An antibody Fv against the flavodoxin-like domain of a fungal P450 reductase

The surface covered by this antibody was a cluster of polar and aromatic loops, bordered by helices that offered a hydrophobic patch. It belonged to the flavodoxin-like domain of the bifunctional cytochrome P450/NADPH--P450 reductase from Fusarium oxysporum.

The target sequence was: MAIFYGSNSGTCEALANRLASDAPSHGFSATTVGPLDQAKQNLPEDRPVVIVTASYEGQPPSNAAHFIKWMEDLDGNDMEKVSYAVFACGHHDWVETFHRIPKLVDSTLEKRGGTRLVPMGSADAATSDMFSDFEAWEDIVL

The starting antibody was: VH: QVQLQESGPGLVKPSQTLSLTCSFSGFPLDDPDIGVGWIRQPSGKGLEWLAYIFIHDNKLYNPSLKSRLTISKDTSKNQVSLKITSVTAADTAVYFCARPEGSTTDYWGQGTLVTVSS VL: DIQMTQSTSSLSASVGDRVTITCRASQRILNLLAWYQQKPGKAVKLLIYYANNLQSGVPSRFSGSGSGTDYTLTISSLQQEDFATYFCQQAFNDTFTFGQGTKLEIK

Predicted starting complex, target first:
Amino acid sequence: MAIFYGSNSGTCEALANRLASDAPSHGFSATTVGPLDQAKQNLPEDRPVVIVTASYEGQPPSNAAHFIKWMEDLDGNDMEKVSYAVFACGHHDWVETFHRIPKLVDSTLEKRGGTRLVPMGSADAATSDMFSDFEAWEDIVL
Amino acid sequence: QVQLQESGPGLVKPSQTLSLTCSFSGFPLDDPDIGVGWIRQPSGKGLEWLAYIFIHDNKLYNPSLKSRLTISKDTSKNQVSLKITSVTAADTAVYFCARPEGSTTDYWGQGTLVTVSS
Amino acid sequence: DIQMTQSTSSLSASVGDRVTITCRASQRILNLLAWYQQKPGKAVKLLIYYANNLQSGVPSRFSGSGSGTDYTLTISSLQQEDFATYFCQQAFNDTFTFGQGTKLEIK
């Protein structure tokens, strides 16, 4: 399993690290964690890809900006060997752009031939309990 | 050597816009985990985070104040600016420029006092 | 909307005492918690990051502990220079919220 996070404040990074800590007890023997920009032109094809990221006023986190730009330039079935899942971090004061970046990542990977492993998880601003939303999604992914 | 220097008006009248500038040196703003921004402290009170700006123009605002705040940067001058609209006496505080790295703030300026008074 | 509560606003202690300062979050914050020291006329200083990691240059008598919603700063043997105000701060959910502060005073 390869986990990539997009985060400025460390929130998505902390969730990614929690997922990596939980993964070995569920049979994942080679779990890695890194910033999403490290996956630019380098998404693994030999293991599941998990992306934990956010939007800030509809824009990517600072450590995901190059990855998002690269994804917007993809074509055809460039991602046909990639298996992925996405979790969206965020909060409700972004209604017009709510989870735009995680949604863009999730839909673009599918459009380019990638295999979505589970529906995109998301923090629901109405519940105000992002960690509970993450735990429920994590139970499905693992 | 990391340095953060605040510049502000000292005195602002109610209903006006407060403008602050932070000049920083000793680090480039090119690491995605490092930002620059503002924290304030009213006299005898606690600390209140206002806003941070990171590379690629990513901005985080305190949600309770967001409608009144604008943060911006000029990377050619190594400066970050904050504007606070419609000020009242409640905005009287010491304003610190600060450098977050991820979840923590590892460098703070010495602060500049801004008083909101007629 | 994560609130951070330091229930003790002021503590009196003597040099050599073991001092414990507590901080509580309104929800789980995944150890995204820092401790800061503030003295009059000096820049605010980071002491502890990620709940229990000592910042470089901070004396080893400072330590952090806790998880979930409850966090603690401990000074194992109080020194004269440790009389200051201490703030906790969380960074979960893309917000940065400080506790009200705990002033540590000479008894």

Every structure and binding outcome here was predicted, and none was measured. Numbering ran sequentially along each chain, without an antibody numbering scheme, and the binder's residues are marked heavy or light.

At the start, the heavy chain lay over target N8, Y56 and S62, while the light chain covered target S9, T11 and the helical patch of A14, L15, M130 and F131. Each candidate made one substitution in the baseline, meaning the best design up to that point.

The first candidate changed P to S at heavy position 28 and ranked about level with the baseline. Neither residue kept a lasting contact with the target from this spot in CDR-H1, so the proline ring probably mattered little to the interface. Proline was kept.

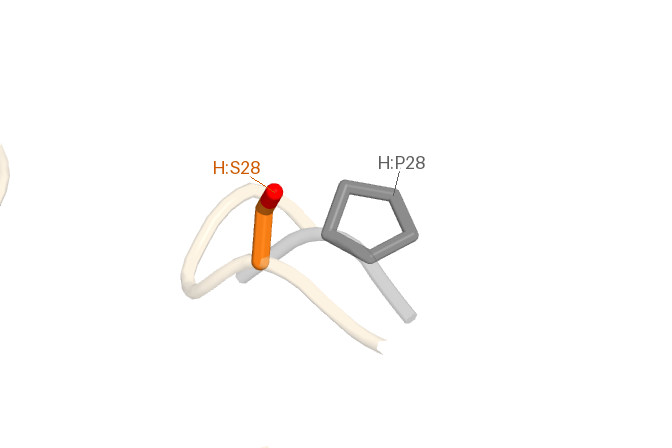
P to S at heavy position 28, with the old side chain gray and the new one orange; target residues, blue in close-ups, were too distant to be drawn here. Throughout, dashed lines are the polar contacts of just the one model drawn; the text goes by what most predictions agree on, which may be fewer bonds.

With N to G at light position 93, computed binding hardly moved, and the baseline stood. This CDR-L3 residue gave up its packing against target M130, but its backbone still hydrogen-bonded to target T11 and now also to H91. Such bonds need no side chain, which may be why glycine sufficed.

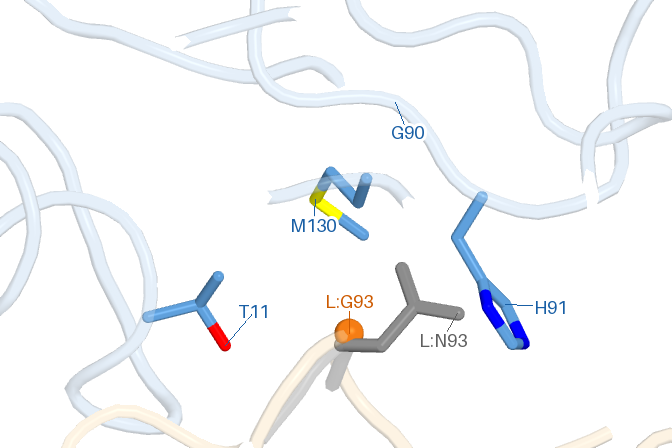
N to G at light position 93, with target T11, G90, H91 and M130.

Next came G to N at heavy position 102, which left the modelled interaction much the same. Glycine, in CDR-H3, had only grazed target N8 and S9, whereas asparagine hydrogen-bonded to target E13. A new polar contact often just repays the cost of shedding water, and that may have happened here. Glycine stayed.

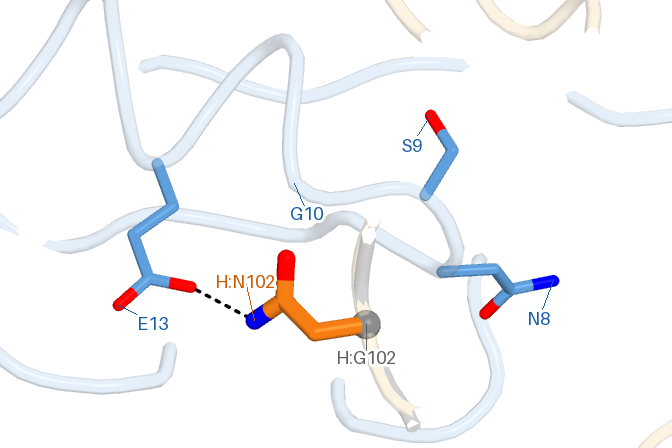
G to N at heavy position 102, with target N8, S9, G10 and E13.

Changing L to H at light position 32 was predicted to diminish binding severely and was not adopted. The CDR-L1 leucine had rested against target A14. With histidine, the complex could not be placed reliably, so there were no new contacts to read. A polar ring was plausibly a poor partner for the methyl group of alanine.

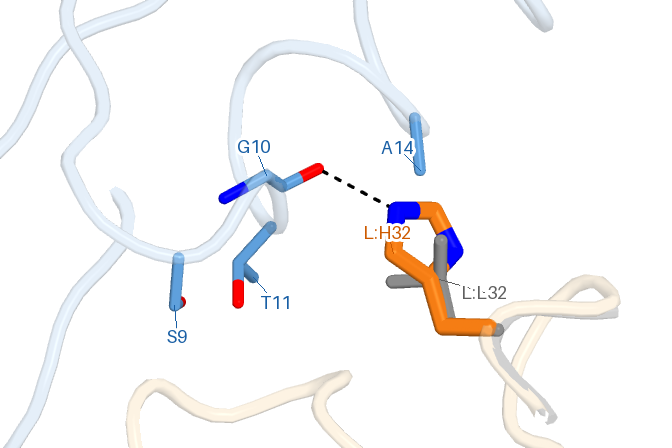
L to H at light position 32, with target S9, G10, T11 and A14.

The candidate with D to E at light position 94 ranked lower, so aspartate remained. Glutamate preserved the hydrogen bonds from this CDR-L3 position to target S9, T11 and Y56, and added packing against target T11 and G90. However, heavy K66 lost its salt bridge to target E57, and light L30 moved from target A14 to R18. The longer side chain may have fitted only by nudging the rest of the antibody.

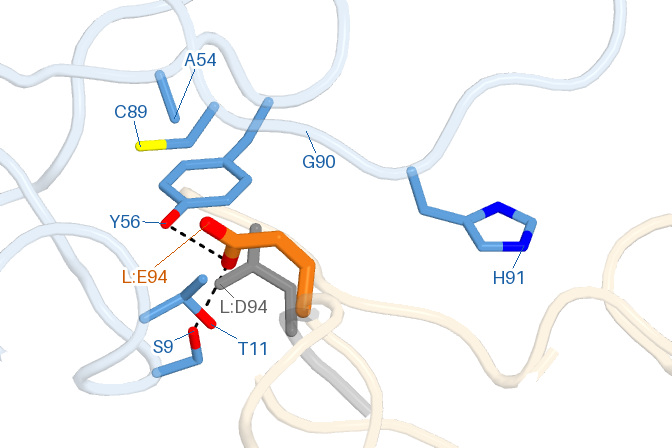
D to E at light position 94, with target S9, T11, Y56 and G90 among its neighbours.

Computed binding went up with L to M at heavy position 60, and this candidate became the baseline. Leucine, in CDR-H2, had leaned on target Y56, and methionine reached target N8 as well. Its flexible, unbranched chain probably followed the surface between them more closely. The gain came even though heavy H56 lost its packing against target S62, and light N93 its packing against target M130.

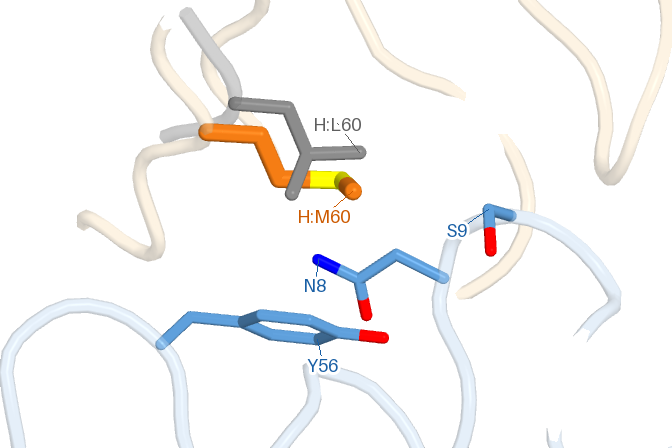
L to M at heavy position 60, with target N8, S9 and Y56.

On that background, N to S at heavy position 58 was expected to enhance affinity slightly, and it too was carried forward. Both residues hydrogen-bonded to target N8 and to the backbone of target P60, while the packing shifted from target P61 to S62. Serine seemed to do the same polar job in less space.

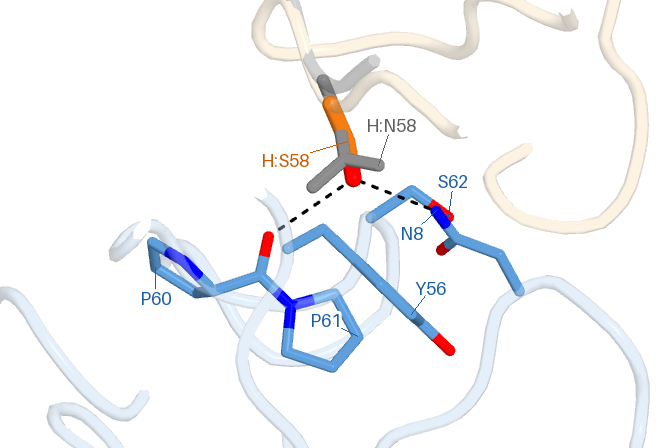
N to S at heavy position 58, with target N8, Y56, P60, P61 and S62.

Substituting H to Y at heavy position 56 made no real difference to the ranking, and histidine was retained. Either ring lay against target A65 and H66. Tyrosine hydrogen-bonded to target H66 and the light chain picked up contacts with target S128 and H91, but heavy S58 lost its bond to target P60 and light L30 left target L15. Gains and losses may have cancelled.

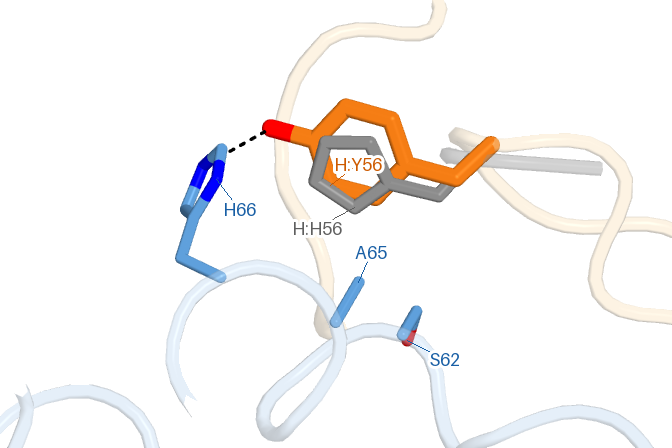
H to Y at heavy position 56, with target S62, A65 and H66.

Next door, I to H at heavy position 55 made the modelled interaction weaker and was set aside. Both side chains merely brushed target S62, so direct contacts did not explain the result. Farther away, some contacts formed while others vanished, including the salt bridge from heavy K66 to target E57. Isoleucine may have helped to hold CDR-H2 in shape.

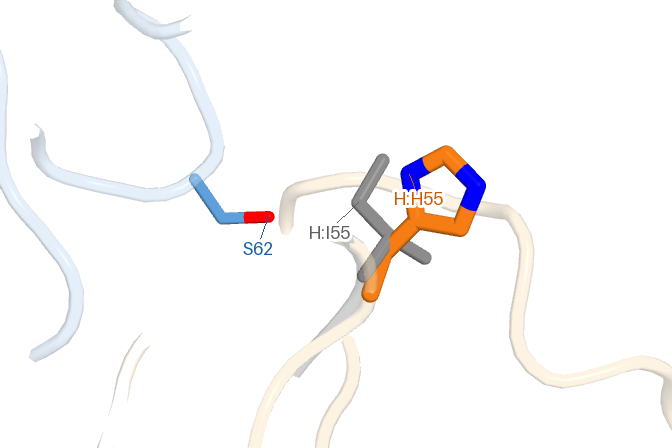
I to H at heavy position 55, with target S62.

Expected affinity held steady with P to W at heavy position 32, leaving the baseline as it was. Like proline, tryptophan sat against target S62 and N63 and made a backbone hydrogen bond to S62, but it also stretched from CDR-H1 to target Y5 and P35. That extra coverage was perhaps offset as heavy S58 lost its bond to target P60 and light F92 parted from target M130.

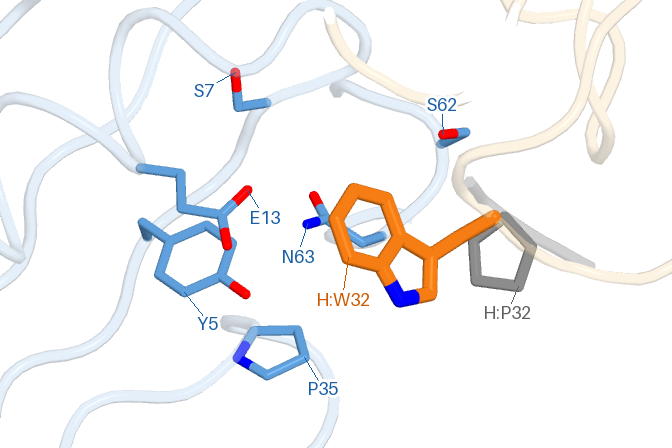
P to W at heavy position 32, with target residues including Y5, P35, S62 and N63.

The substitution F to Y at heavy position 54 was predicted to boost binding a little, and it joined the baseline. The aromatic ring, in CDR-H2, met target N8 and S62 both before and after. A hydroxyl might suit those polar neighbours, but no new contact accounted for the gain.

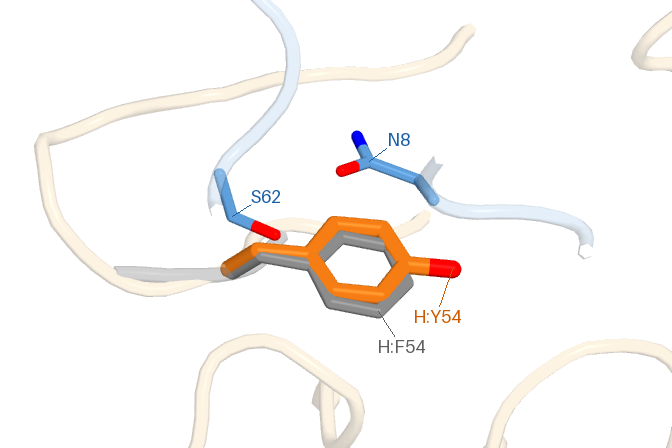
F to Y at heavy position 54, with target N8 and S62.

With S to H at heavy position 58, computed binding went down sharply, and serine stayed. Histidine kept the hydrogen bonds to target N8 and P60, but pressed against target N8 and Y56 instead of S62. Heavy M60 lost touch with target N8, as did heavy Y61 with target E57. Since asparagine, serine and histidine all bonded to the same partners, size was the likelier distinction, with the ring crowding its neighbours.

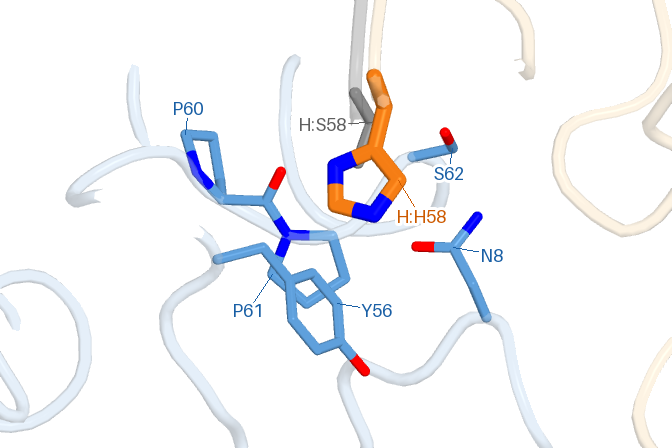
S to H at heavy position 58, with target N8, Y56, P60, P61 and S62.

A candidate carrying M to N at heavy position 60 ranked alongside the baseline and did not replace it. Asparagine still lay against target N8 and Y56 and added a hydrogen bond to N8, while heavy Y61 slipped off target E57. Reaching both N8 and Y56, which leucine had not done, appeared to matter more than whether the side chain was polar or oily.

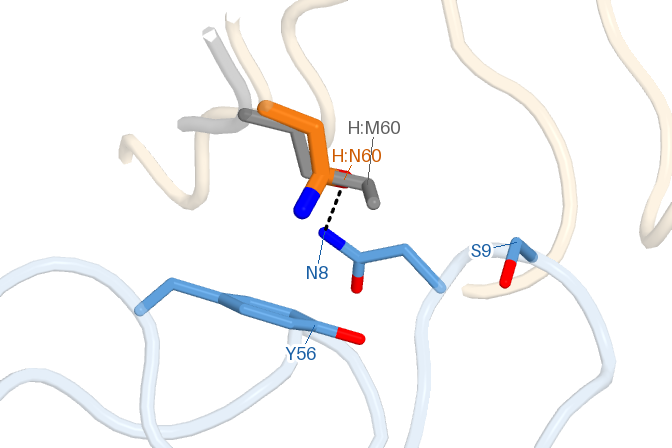
M to N at heavy position 60, with target N8, S9 and Y56.

After Q to Y at light position 27, the modelled interaction was about as strong as before, so glutamine was kept. Both CDR-L1 residues contacted target D129, and the ring found no further partner. New contacts elsewhere, including a salt bridge from light R28 to target D129, brought no clear benefit.

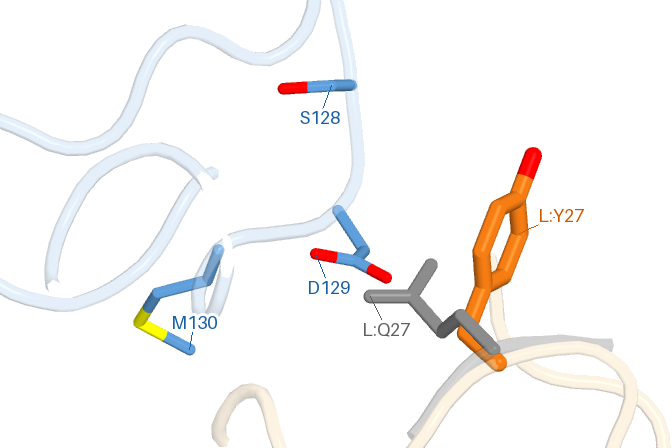
Q to Y at light position 27, with target S128, D129 and M130.

The change of A to Y at light position 91 was expected to reduce affinity greatly and was left behind. Alanine had hydrogen-bonded through its backbone to target T11. Tyrosine lost that bond and only skimmed target S9 and T11, and the backbone bond between heavy S103 and target S9 disappeared too. The bulky ring probably kept CDR-L3 and CDR-H3 from settling against this stretch of the target.

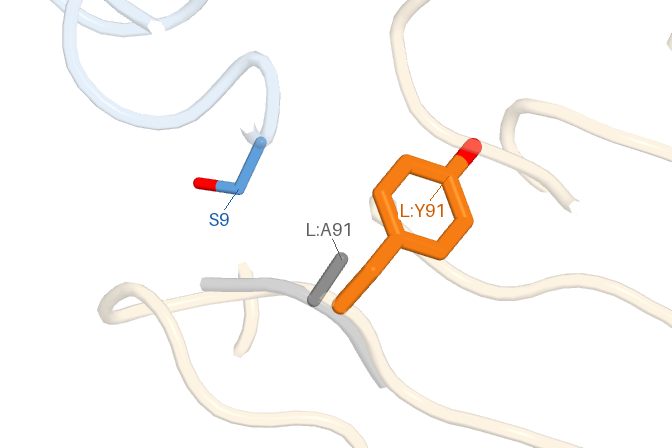
A to Y at light position 91, with target S9.

The best design overall combined L to M at heavy position 60, N to S at heavy position 58 and F to Y at heavy position 54. It ranked far higher than the starting antibody, and its interface was predicted with confidence.

Its sequence was: VH: QVQLQESGPGLVKPSQTLSLTCSFSGFPLDDPDIGVGWIRQPSGKGLEWLAYIYIHDSKMYNPSLKSRLTISKDTSKNQVSLKITSVTAADTAVYFCARPEGSTTDYWGQGTLVTVSS VL: DIQMTQSTSSLSASVGDRVTITCRASQRILNLLAWYQQKPGKAVKLLIYYANNLQSGVPSRFSGSGSGTDYTLTISSLQQEDFATYFCQQAFNDTFTFGQGTKLEIK

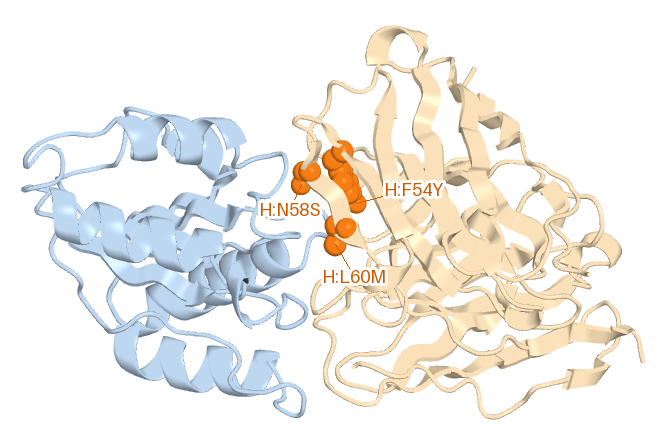
The whole final complex, with the target pale blue, the binder pale orange and the side chains that differ from the start as orange spheres.

So what did this target want from a binder? Around target N8, Y56 and S62, the predictions favored a well-fitted CDR-H2. That meant an aromatic ring at heavy 54, with tyrosine slightly ahead, a small hydrogen-bonding residue at heavy 58, and methionine or asparagine at heavy 60 to span target N8 and Y56. Isoleucine was preferred to histidine at heavy 55, despite making little contact.

Around target S9 and T11, the predictions favored a close backbone approach, with a small residue at light 91 and aspartate rather than glutamate at light 94. Against target A14, they preferred hydrophobic leucine at light 32. Light L30 and F92 covered the helical patch, and light R28 and heavy K66 paired with target E135 and E57, respectively, although none of these positions was varied.

Heavy 28, 32, 56 and 102 and light 27 and 93 tolerated the substitutions tried without gaining from them, even where contacts were added. What the predictions most disfavored was a polar ring at light 32, or a bulky ring in place of the small side chains at heavy 58 and light 91.